# Side-chain swaps in a nanobody against a Pseudomonas NIPSNAP family protein

The target is a NIPSNAP family protein from Pseudomonas.

Target sequence: MITCHVRYIIDPYQLDAFERYARAWIPVVTKMGGQHHGYFLPAEGANNVAYCLFSFSSFADYERYRQETAVDPECVRLVEDASELKFIVSYERSFLRPLLG

Starting nanobody, numbered sequentially along the chain: QVQLQESGGGLVQAGGSLRLSCAGSGRTLSDFNMAWFRQAPGKEREFVSSILSGDGSKVYRDSVKGRFTIARDNAANAVYLQMNSLKPEDTAVYYCAAINFDEDKMYWGQGTQVTVSS

Backbone model:
């Protein structure tokens, strides 16, 4: 099992747009064979940092997920919205081995 | 930044063929999932075909499968859509798109008109 960790730097004036984007990705990951562990939004401290965690059984399954999103009309619209509105300033993706109880 | 320029549209009779081209500048298109979309007047823009950056897998909307072929030419930094057996319902503005899911960025061309007369 492999876990994708994403650290987002977001536009704090567009948190609502980021939330709508994030909510839409959760069921997409599940539909495409992943386990979504959630998005974690600003509460205290930095007002422009968010995190996301989701897992796949293997890197091969993650790559298949990436290929499926590339042609899914909803996923393409989500990327189009993010690209147009620019509510994601930057991100860092890391792939981790999960250690769960 | 990548810039995309479509060409090859025009007026063609039903049953005819056209080849659309999408030329890229600024960045190599081999790094992008490339896609064609189309939009008819009064309708939502719809997916037509794509070619993935990794293994070059090709995807087609059902209504064009067997009639349209997408191809990538890395040397020319271009993507093509060969459109055969054209029907009046294929009439639309065709858009080329370059999609980078790592950057959450999508780049569009200006579109090229395809008109299929009966």
């Amino acid at each position: 099992m492999i876990t994708c960790h994403v650290r987002y730097i977001i536009d704090p004036y567009q948190l609502d747009a980021f939330e709508r984007y994030a909510r839409a990705w959760i069921p997409v990951v599940t539909k495409m064979g992943g386990q979504h562990h959630g998005y974690f939004l600003p509460a205290e401290g930095a007002n422009n940092v968010a995190y996301c965690l989701f897992s796949f059984s293997s890197f091969a399954d993650y790559e298949r997920y990436r290929q499926e999103t590339a042609v899914d009309p909803e996923c393409v619209r989500l990327v189009e919205d993010a690209s147009e509105l620019k509510f994601i300033v930057s991100y860092e993706r890391s792939f981790l081995r999960p250690l769960l109880g | 930044q990548v810039q995309l320029q479509e060409s090859g549209g025009g007026l063609v009779q039903a049953g005819g063929s056209l080849r659309l081209s999408c030329a890229g500048s600024g960045r190599t298109l081999s790094d992008f999932n490339m896609a064609w979309f189309r939009q008819a007047p009064g309708k939502e823009r719809e997916f037509v075909s794509s070619i993935l950056s990794g293994d070059g897998s090709k995807v087609y909307r059902d209504s064009v499968k067997g009639r349209f072929t997408i191809a990538r030419d890395n040397a020319a930094n271009a993507v093509y859509l060969q459109m055969n057996s054209l029907k009046p319902e294929d009439t639309a503005v065709y858009y080329c798109a370059a999609i980078n899911f790592d950057e959450d960025k999508m780049y569009w061309g200006q579109g090229t008109q395809v008109t299929v007369s009966s």

All structures and changes in binding described here are computed, not measured.

## 1. Positions 55 and 102

Swapping aspartate 55 to serine in CDR2 and aspartate 102 to glutamate in CDR3 likely makes the binder neither tighter nor looser. Neither this candidate nor the starting design can be placed reliably on the target, so there are no contacts to compare. The starting design remains the reference.

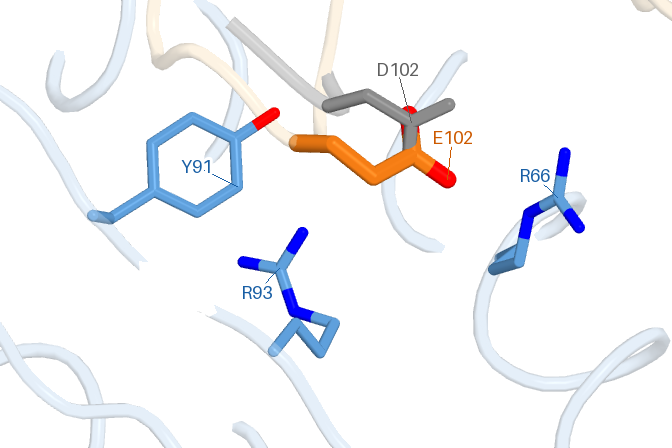
Aspartate 102 to glutamate beside target Arg66, Tyr91 and Arg93, with the old side chain gray, the new one orange and target residues blue. Here and below, any dashes link polar atoms that lie close in one sampled model; only those that persist from model to model count as bonds in the text.

## 2. Position 104

Swapping aspartate 104 to leucine in CDR3 strongly favors predicted binding. The binder now adopts a defined position, with its leucine against target Ala82, Ile88 and Tyr91. This patch is largely nonpolar, so it probably welcomes a hydrocarbon side chain where a carboxylate would be costly to bury. This candidate becomes the reference.

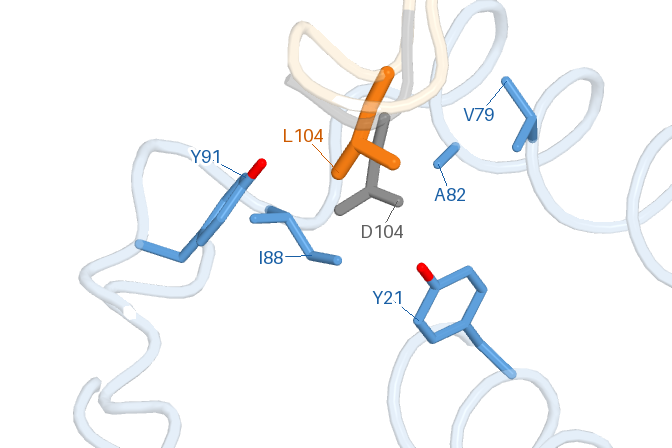
Aspartate 104 to leucine among target Tyr21, Val79, Ala82, Ile88 and Tyr91.

## 3. Position 101

Once phenylalanine 101 to arginine is introduced in CDR3, the binder is predicted to become much weaker. The phenylalanine lies against target Thr69, Ala70, Cys75 and Val79, whereas the arginine candidate has no dependable placement. In this reference, the ring's nonpolar contacts appear important, and it is kept.

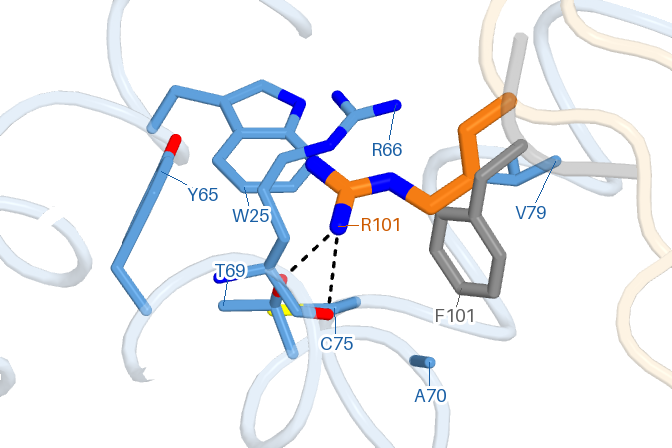
Phenylalanine 101 to arginine near target Trp25, Arg66, Thr69, Ala70, Cys75 and Val79.

## 4. Position 57

The swap of serine 57 to isoleucine in CDR2 is classed as neutral for predicted affinity. Neither side chain makes lasting contact with the target, which plausibly explains the indifference. The reference is unchanged.

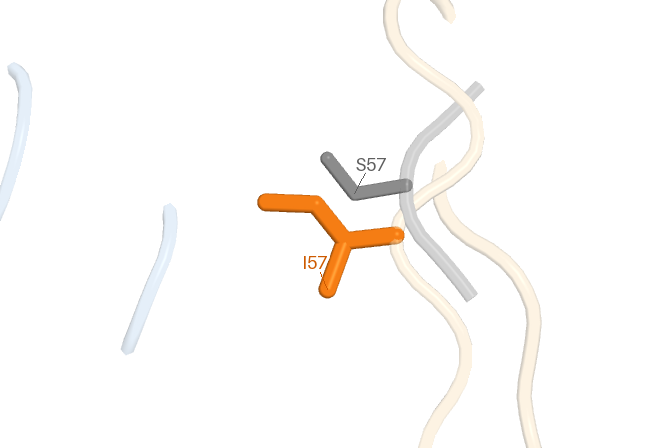
Serine 57 to isoleucine, with no target residue close enough to be drawn.

## 5. Position 101

The effect of swapping phenylalanine 101 to tyrosine is to reduce predicted binding sharply. Only a hydroxyl is added, yet the complex is no longer well defined. The site formed by target Thr69, Ala70, Cys75 and Val79 may offer that group neither room nor a hydrogen-bond partner in this arrangement. Phenylalanine stays.

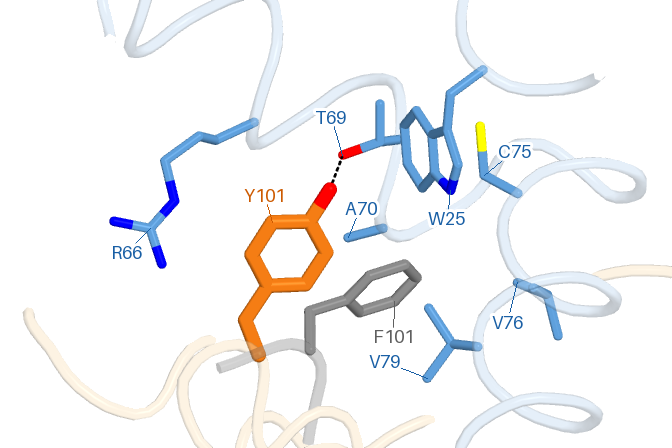
Phenylalanine 101 to tyrosine near target Trp25, Thr69, Ala70, Cys75 and Val79.

## 6. Position 104

Swapping leucine 104 to isoleucine likely makes the binder looser than the reference. Both isomers touch target Ala82, Ile88 and Tyr91, but binder Lys105 now comes close to target Lys86. Repulsion between these positive charges, or a poorer fit of isoleucine's earlier branch point, could account for the loss. Leucine is retained.

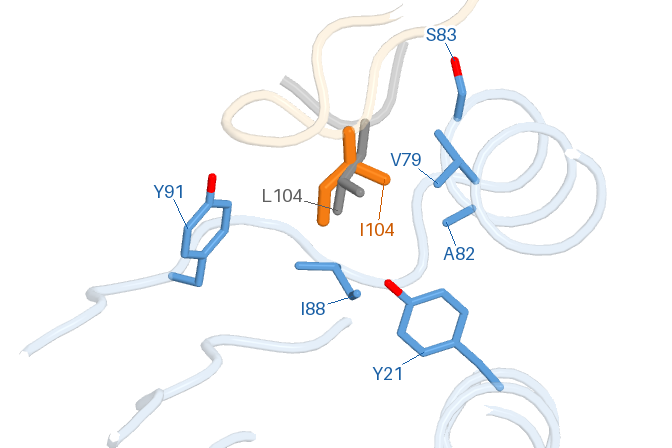
Leucine 104 to isoleucine near target Ala82, Ser83, Ile88 and Tyr91.

## 7. Position 52

Swapping leucine 52 to phenylalanine in CDR2 disfavors predicted binding. The ring keeps leucine's contact with target Gln67 and also reaches Ala70, so the contacts do not explain the decline. The swap is dropped.

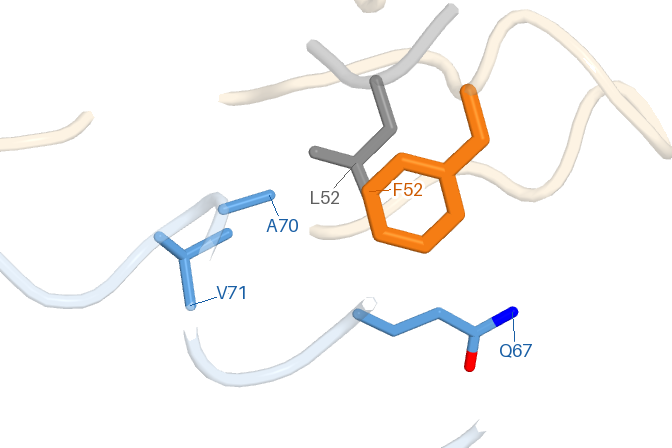
Leucine 52 to phenylalanine beside target Gln67, Ala70 and Val71.

## 8. Positions 100 and 101

Once asparagine 100 to aspartate and phenylalanine 101 to arginine are introduced together, the modelled binder becomes far weaker and loses its defined position. In the reference, binder Asn100 only grazes target Val79, while Phe101 fills its nonpolar site. The arginine alone is similarly damaging in candidate 3, so the aspartate evidently fails to compensate. Neither swap is kept.

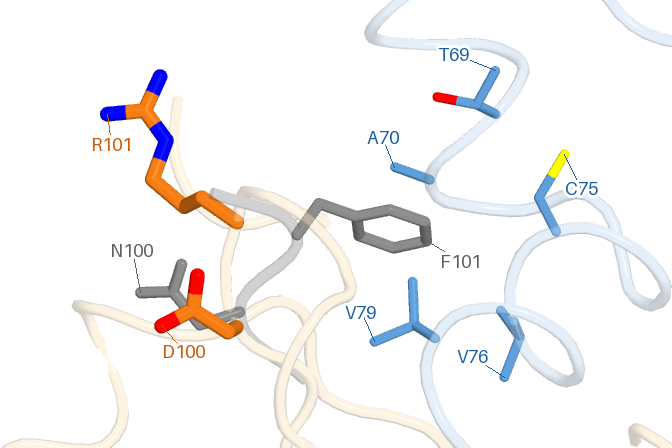
Asparagine 100 to aspartate and phenylalanine 101 to arginine, laid onto the reference pose near target Thr69, Ala70, Cys75, Val76 and Val79.

## 9. Position 99

The swap of isoleucine 99 to tyrosine in CDR3 is classed as strongly reducing predicted affinity. The isoleucine rests against target Val76, but the tyrosine candidate cannot be placed with confidence. A large ring with a polar tip may fit this aliphatic contact poorly. The reference stands.

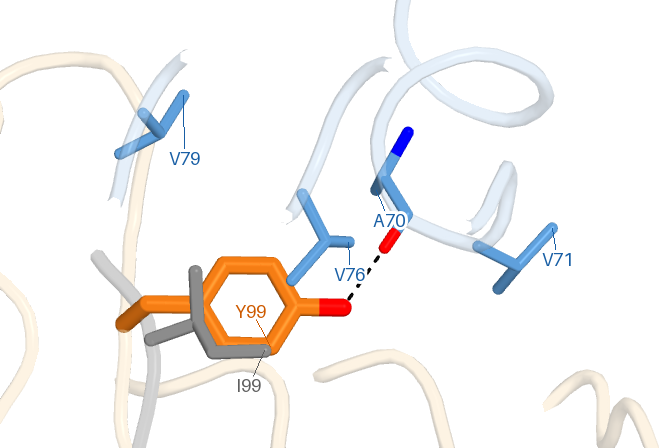
Isoleucine 99 to tyrosine near target Ala70, Val71, Val76 and Val79.

## 10. Position 99

Swapping isoleucine 99 to serine also cuts predicted binding severely, again leaving the complex ill defined. Serine is probably too small and polar to cover target Val76. Taken with the tyrosine result, this suggests a need for a nonpolar side chain of moderate size, and isoleucine stays.

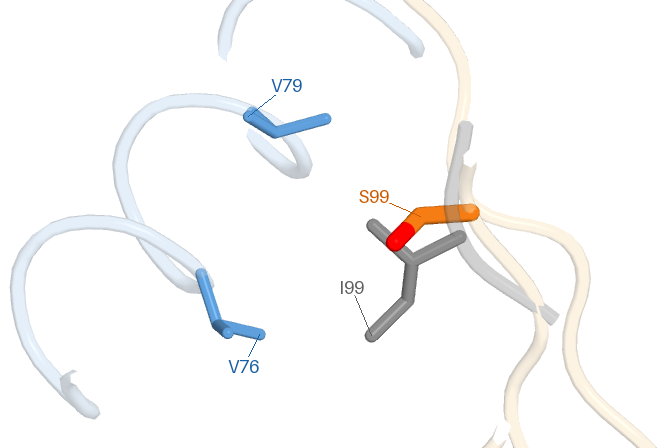
Isoleucine 99 to serine, laid onto the reference pose beside target Val76 and Val79.

## 11. Position 102

Swapping aspartate 102 to glutamate, this time alone, likely leaves the binder about as tight as the reference. Both acids form salt bridges with target Arg66 and Arg93 and a backbone hydrogen bond to Tyr91. Glutamate adds another hydrogen bond to Tyr91 without evident benefit, suggesting that charge matters more than length. Aspartate is retained.

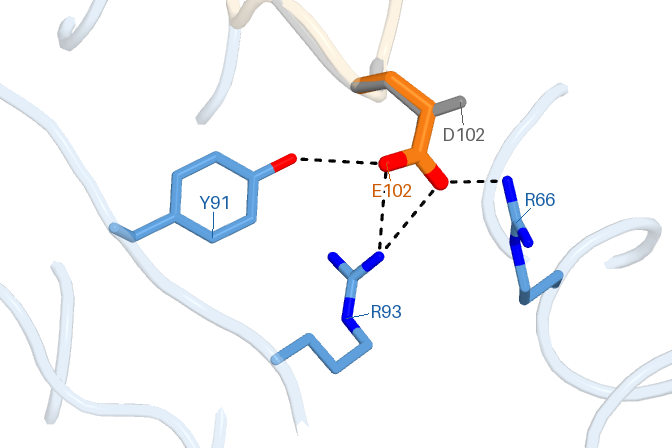
Aspartate 102 to glutamate beside target Arg66, Tyr91 and Arg93.

## 12. Position 106

Swapping methionine 106 to serine in CDR3 has a neutral influence on predicted binding. The backbone hydrogen bond to target Ser83 survives, while methionine's contacts with target Val76 and Glu80 disappear, as does that between binder Leu104 and target Ala82. These contacts appear dispensable here. The reference keeps methionine.

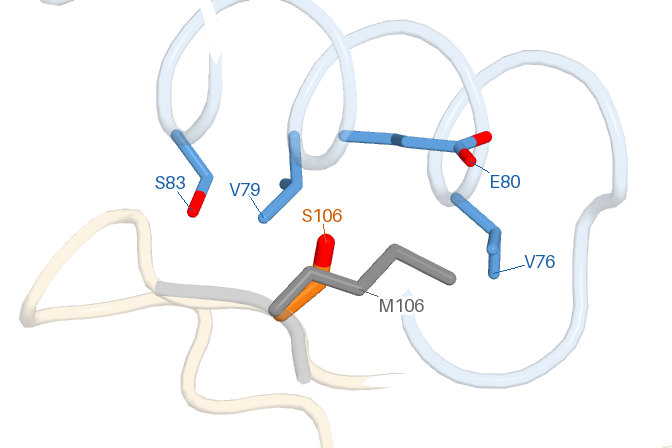
Methionine 106 to serine near target Val76, Val79, Glu80 and Ser83.

## 13. Position 104

Once leucine 104 to phenylalanine is introduced, the binder is expected to be neither tighter nor weaker. The ring retains target Ile88 and Tyr91, gives up Ala82, reaches Tyr8 and Tyr21, and comes with a main-chain hydrogen bond to Ser83. The patch thus seems to accept an aromatic ring without rewarding it. Leucine stays.

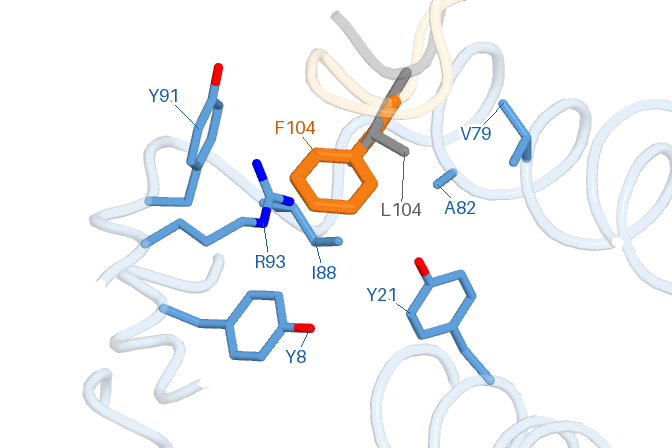
Leucine 104 to phenylalanine among target Tyr8, Tyr21, Ala82, Ile88 and Tyr91.

## 14. Position 102

The swap of aspartate 102 to serine is classed as greatly reducing predicted affinity. Serine cannot form the salt bridges with target Arg66 and Arg93, and no reliable complex emerges. Since glutamate is tolerated, the negative charge is probably what this site requires. The swap is discarded.

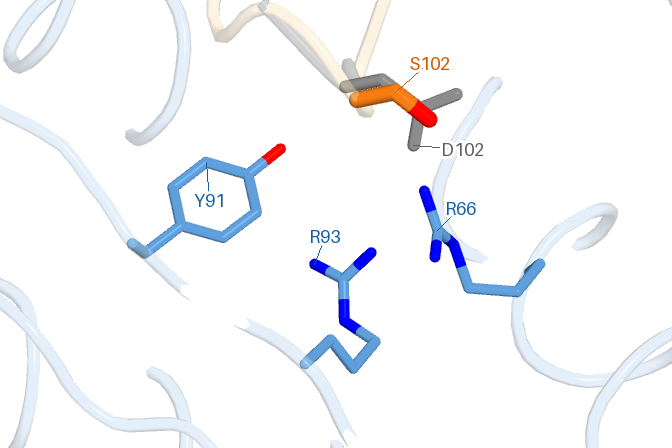
Aspartate 102 to serine beside target Arg66, Tyr91 and Arg93.

## 15. Positions 55 and 101

Together, aspartate 55 to glycine and phenylalanine 101 to arginine boost predicted binding substantially. Glycine gives up the aspartate's hydrogen bond to target Gln67. The arginine leaves Ala70, Cys75 and Val79 of the target, lies along Trp25 and Arg66, and hydrogen-bonds to Thr69 and the Arg66 backbone, despite the nearby like charge. Binder Ser50 gains contact with target Val71 and a hydrogen bond to its backbone, and binder Val59 meets target Pro73, while binder Met106 loses target Val76.

The same arginine is harmful in candidate 3, which differs only in keeping Asp55. Glycine may let CDR2 settle differently so that the arginine can be accommodated, but it is not tested alone. Both swaps enter the new reference.

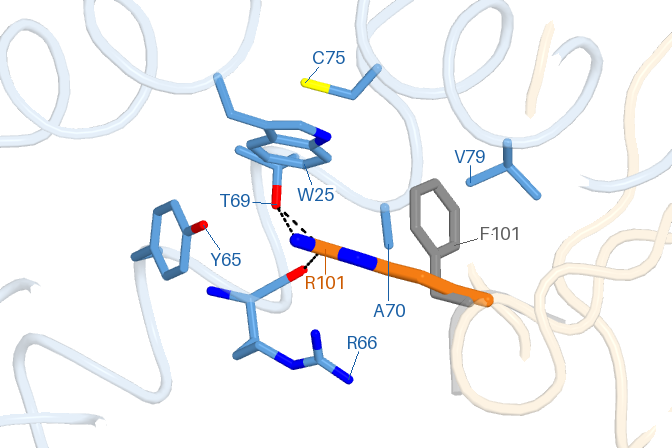
Phenylalanine 101 to arginine near target Trp25, Tyr65, Arg66, Thr69 and Val79.

## 16. Position 57

Swapping serine 57 to isoleucine likely makes the binder tighter than the current reference. The serine now just brushes target Val71, and the larger isoleucine lies against Gln67, Glu68 and Val71. Binder Met106 also regains target Val76. The swap is neutral in candidate 4, so its value probably depends on CDR2 sitting within reach of this helix. This candidate becomes the reference.

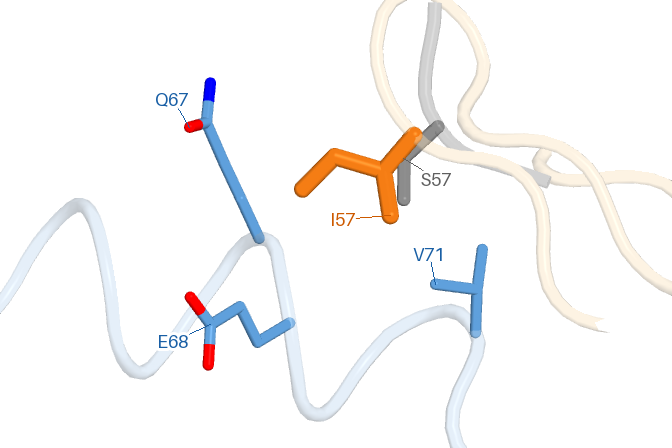
Serine 57 to isoleucine beside target Gln67, Glu68 and Val71.

## 17. Positions 33 and 51

Swapping asparagine 33 to threonine in CDR1 and isoleucine 51 to leucine in CDR2 has little influence on predicted binding. The asparagine only skims target Ala70 and Val71, whereas threonine sits firmly against Val71. Binder position 51 stays marginal to that valine, and binder Ile57 loses target Glu68. Gain and loss may cancel, and neither swap is kept.

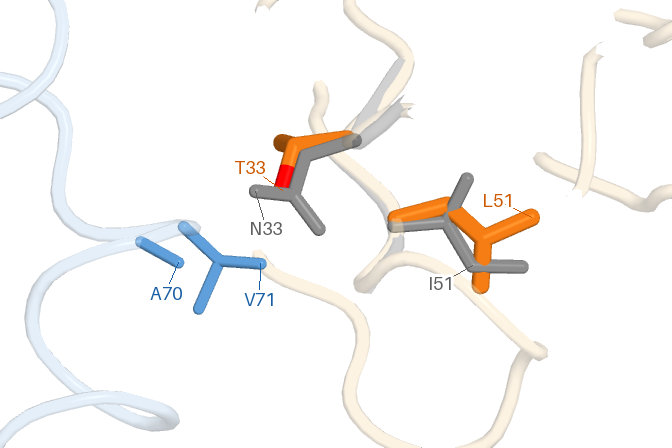
Asparagine 33 to threonine and isoleucine 51 to leucine beside target Ala70 and Val71.

## 18. Positions 52 and 104

Once leucine 52 to tyrosine and leucine 104 to arginine are introduced, the binder is predicted to become much weaker. The tyrosine keeps target Gln67 but trades Val71 for Ala70, and binder Ile57 loses target Glu68 and Val71. The new arginine preserves leucine's contacts and hydrogen-bonds to target Tyr21, but brings a positive charge near Arg93. Added contacts from binder Arg101 to target Trp25, Tyr65 and Val79 do not make up the loss. Either swap could be responsible, and both are dropped.

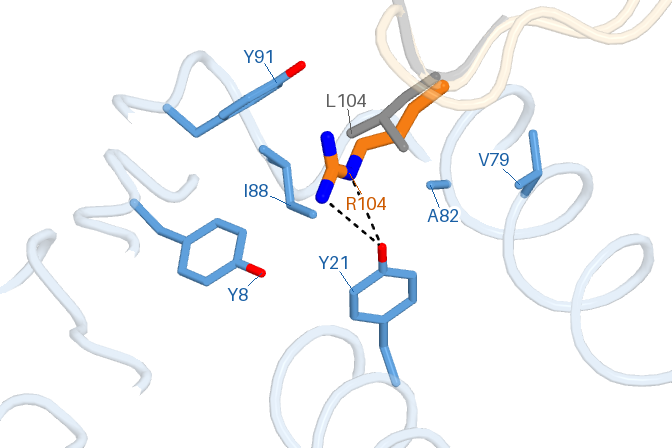
Leucine 104 to arginine among target Tyr8, Tyr21, Ala82, Ile88 and Tyr91.

## The final design and what the target favors

The best design is candidate 16, predicted to bind far better than the start and with a well-defined interface. It carries aspartate 55 to glycine, serine 57 to isoleucine, phenylalanine 101 to arginine and aspartate 104 to leucine.

Final sequence: QVQLQESGGGLVQAGGSLRLSCAGSGRTLSDFNMAWFRQAPGKEREFVSSILSGGGIKVYRDSVKGRFTIARDNAANAVYLQMNSLKPEDTAVYYCAAINRDELKMYWGQGTQVTVSS

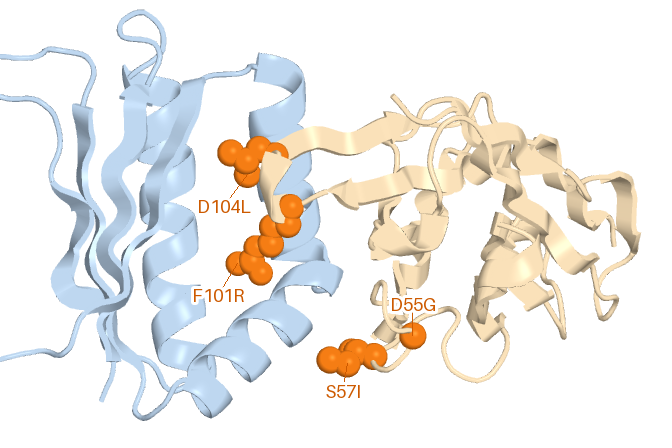
The whole final complex, with the target pale blue, the binder pale orange and side chains that differ from the start as orange spheres.

The predictions favor a CDR3 with leucine or phenylalanine at 104 against target Ile88 and Tyr91, an acid at 102 between target Arg66 and Arg93, and isoleucine at 99 over target Val76 and Val79. Arginine at 101 is favored only alongside glycine at 55; with Asp55 present, phenylalanine is preferred.

In CDR2, the models favor Leu52 and Ile57 against target Gln67 and Val71, supported by binder Ser50 and Val59. Framework residues, none of them varied, complete the modelled interface: Phe37 meets target Val76, Phe47 meets target Pro73, and Arg45 and Trp108 engage target Glu80, the arginine through a salt bridge. Binder position 106 tolerates serine.

The predictions argue against removing the charge at binder position 102, placing serine or tyrosine at 99, tyrosine at 101, or aspartate or isoleucine at 104. They also disfavor phenylalanine at 52, and tyrosine there combined with arginine at 104.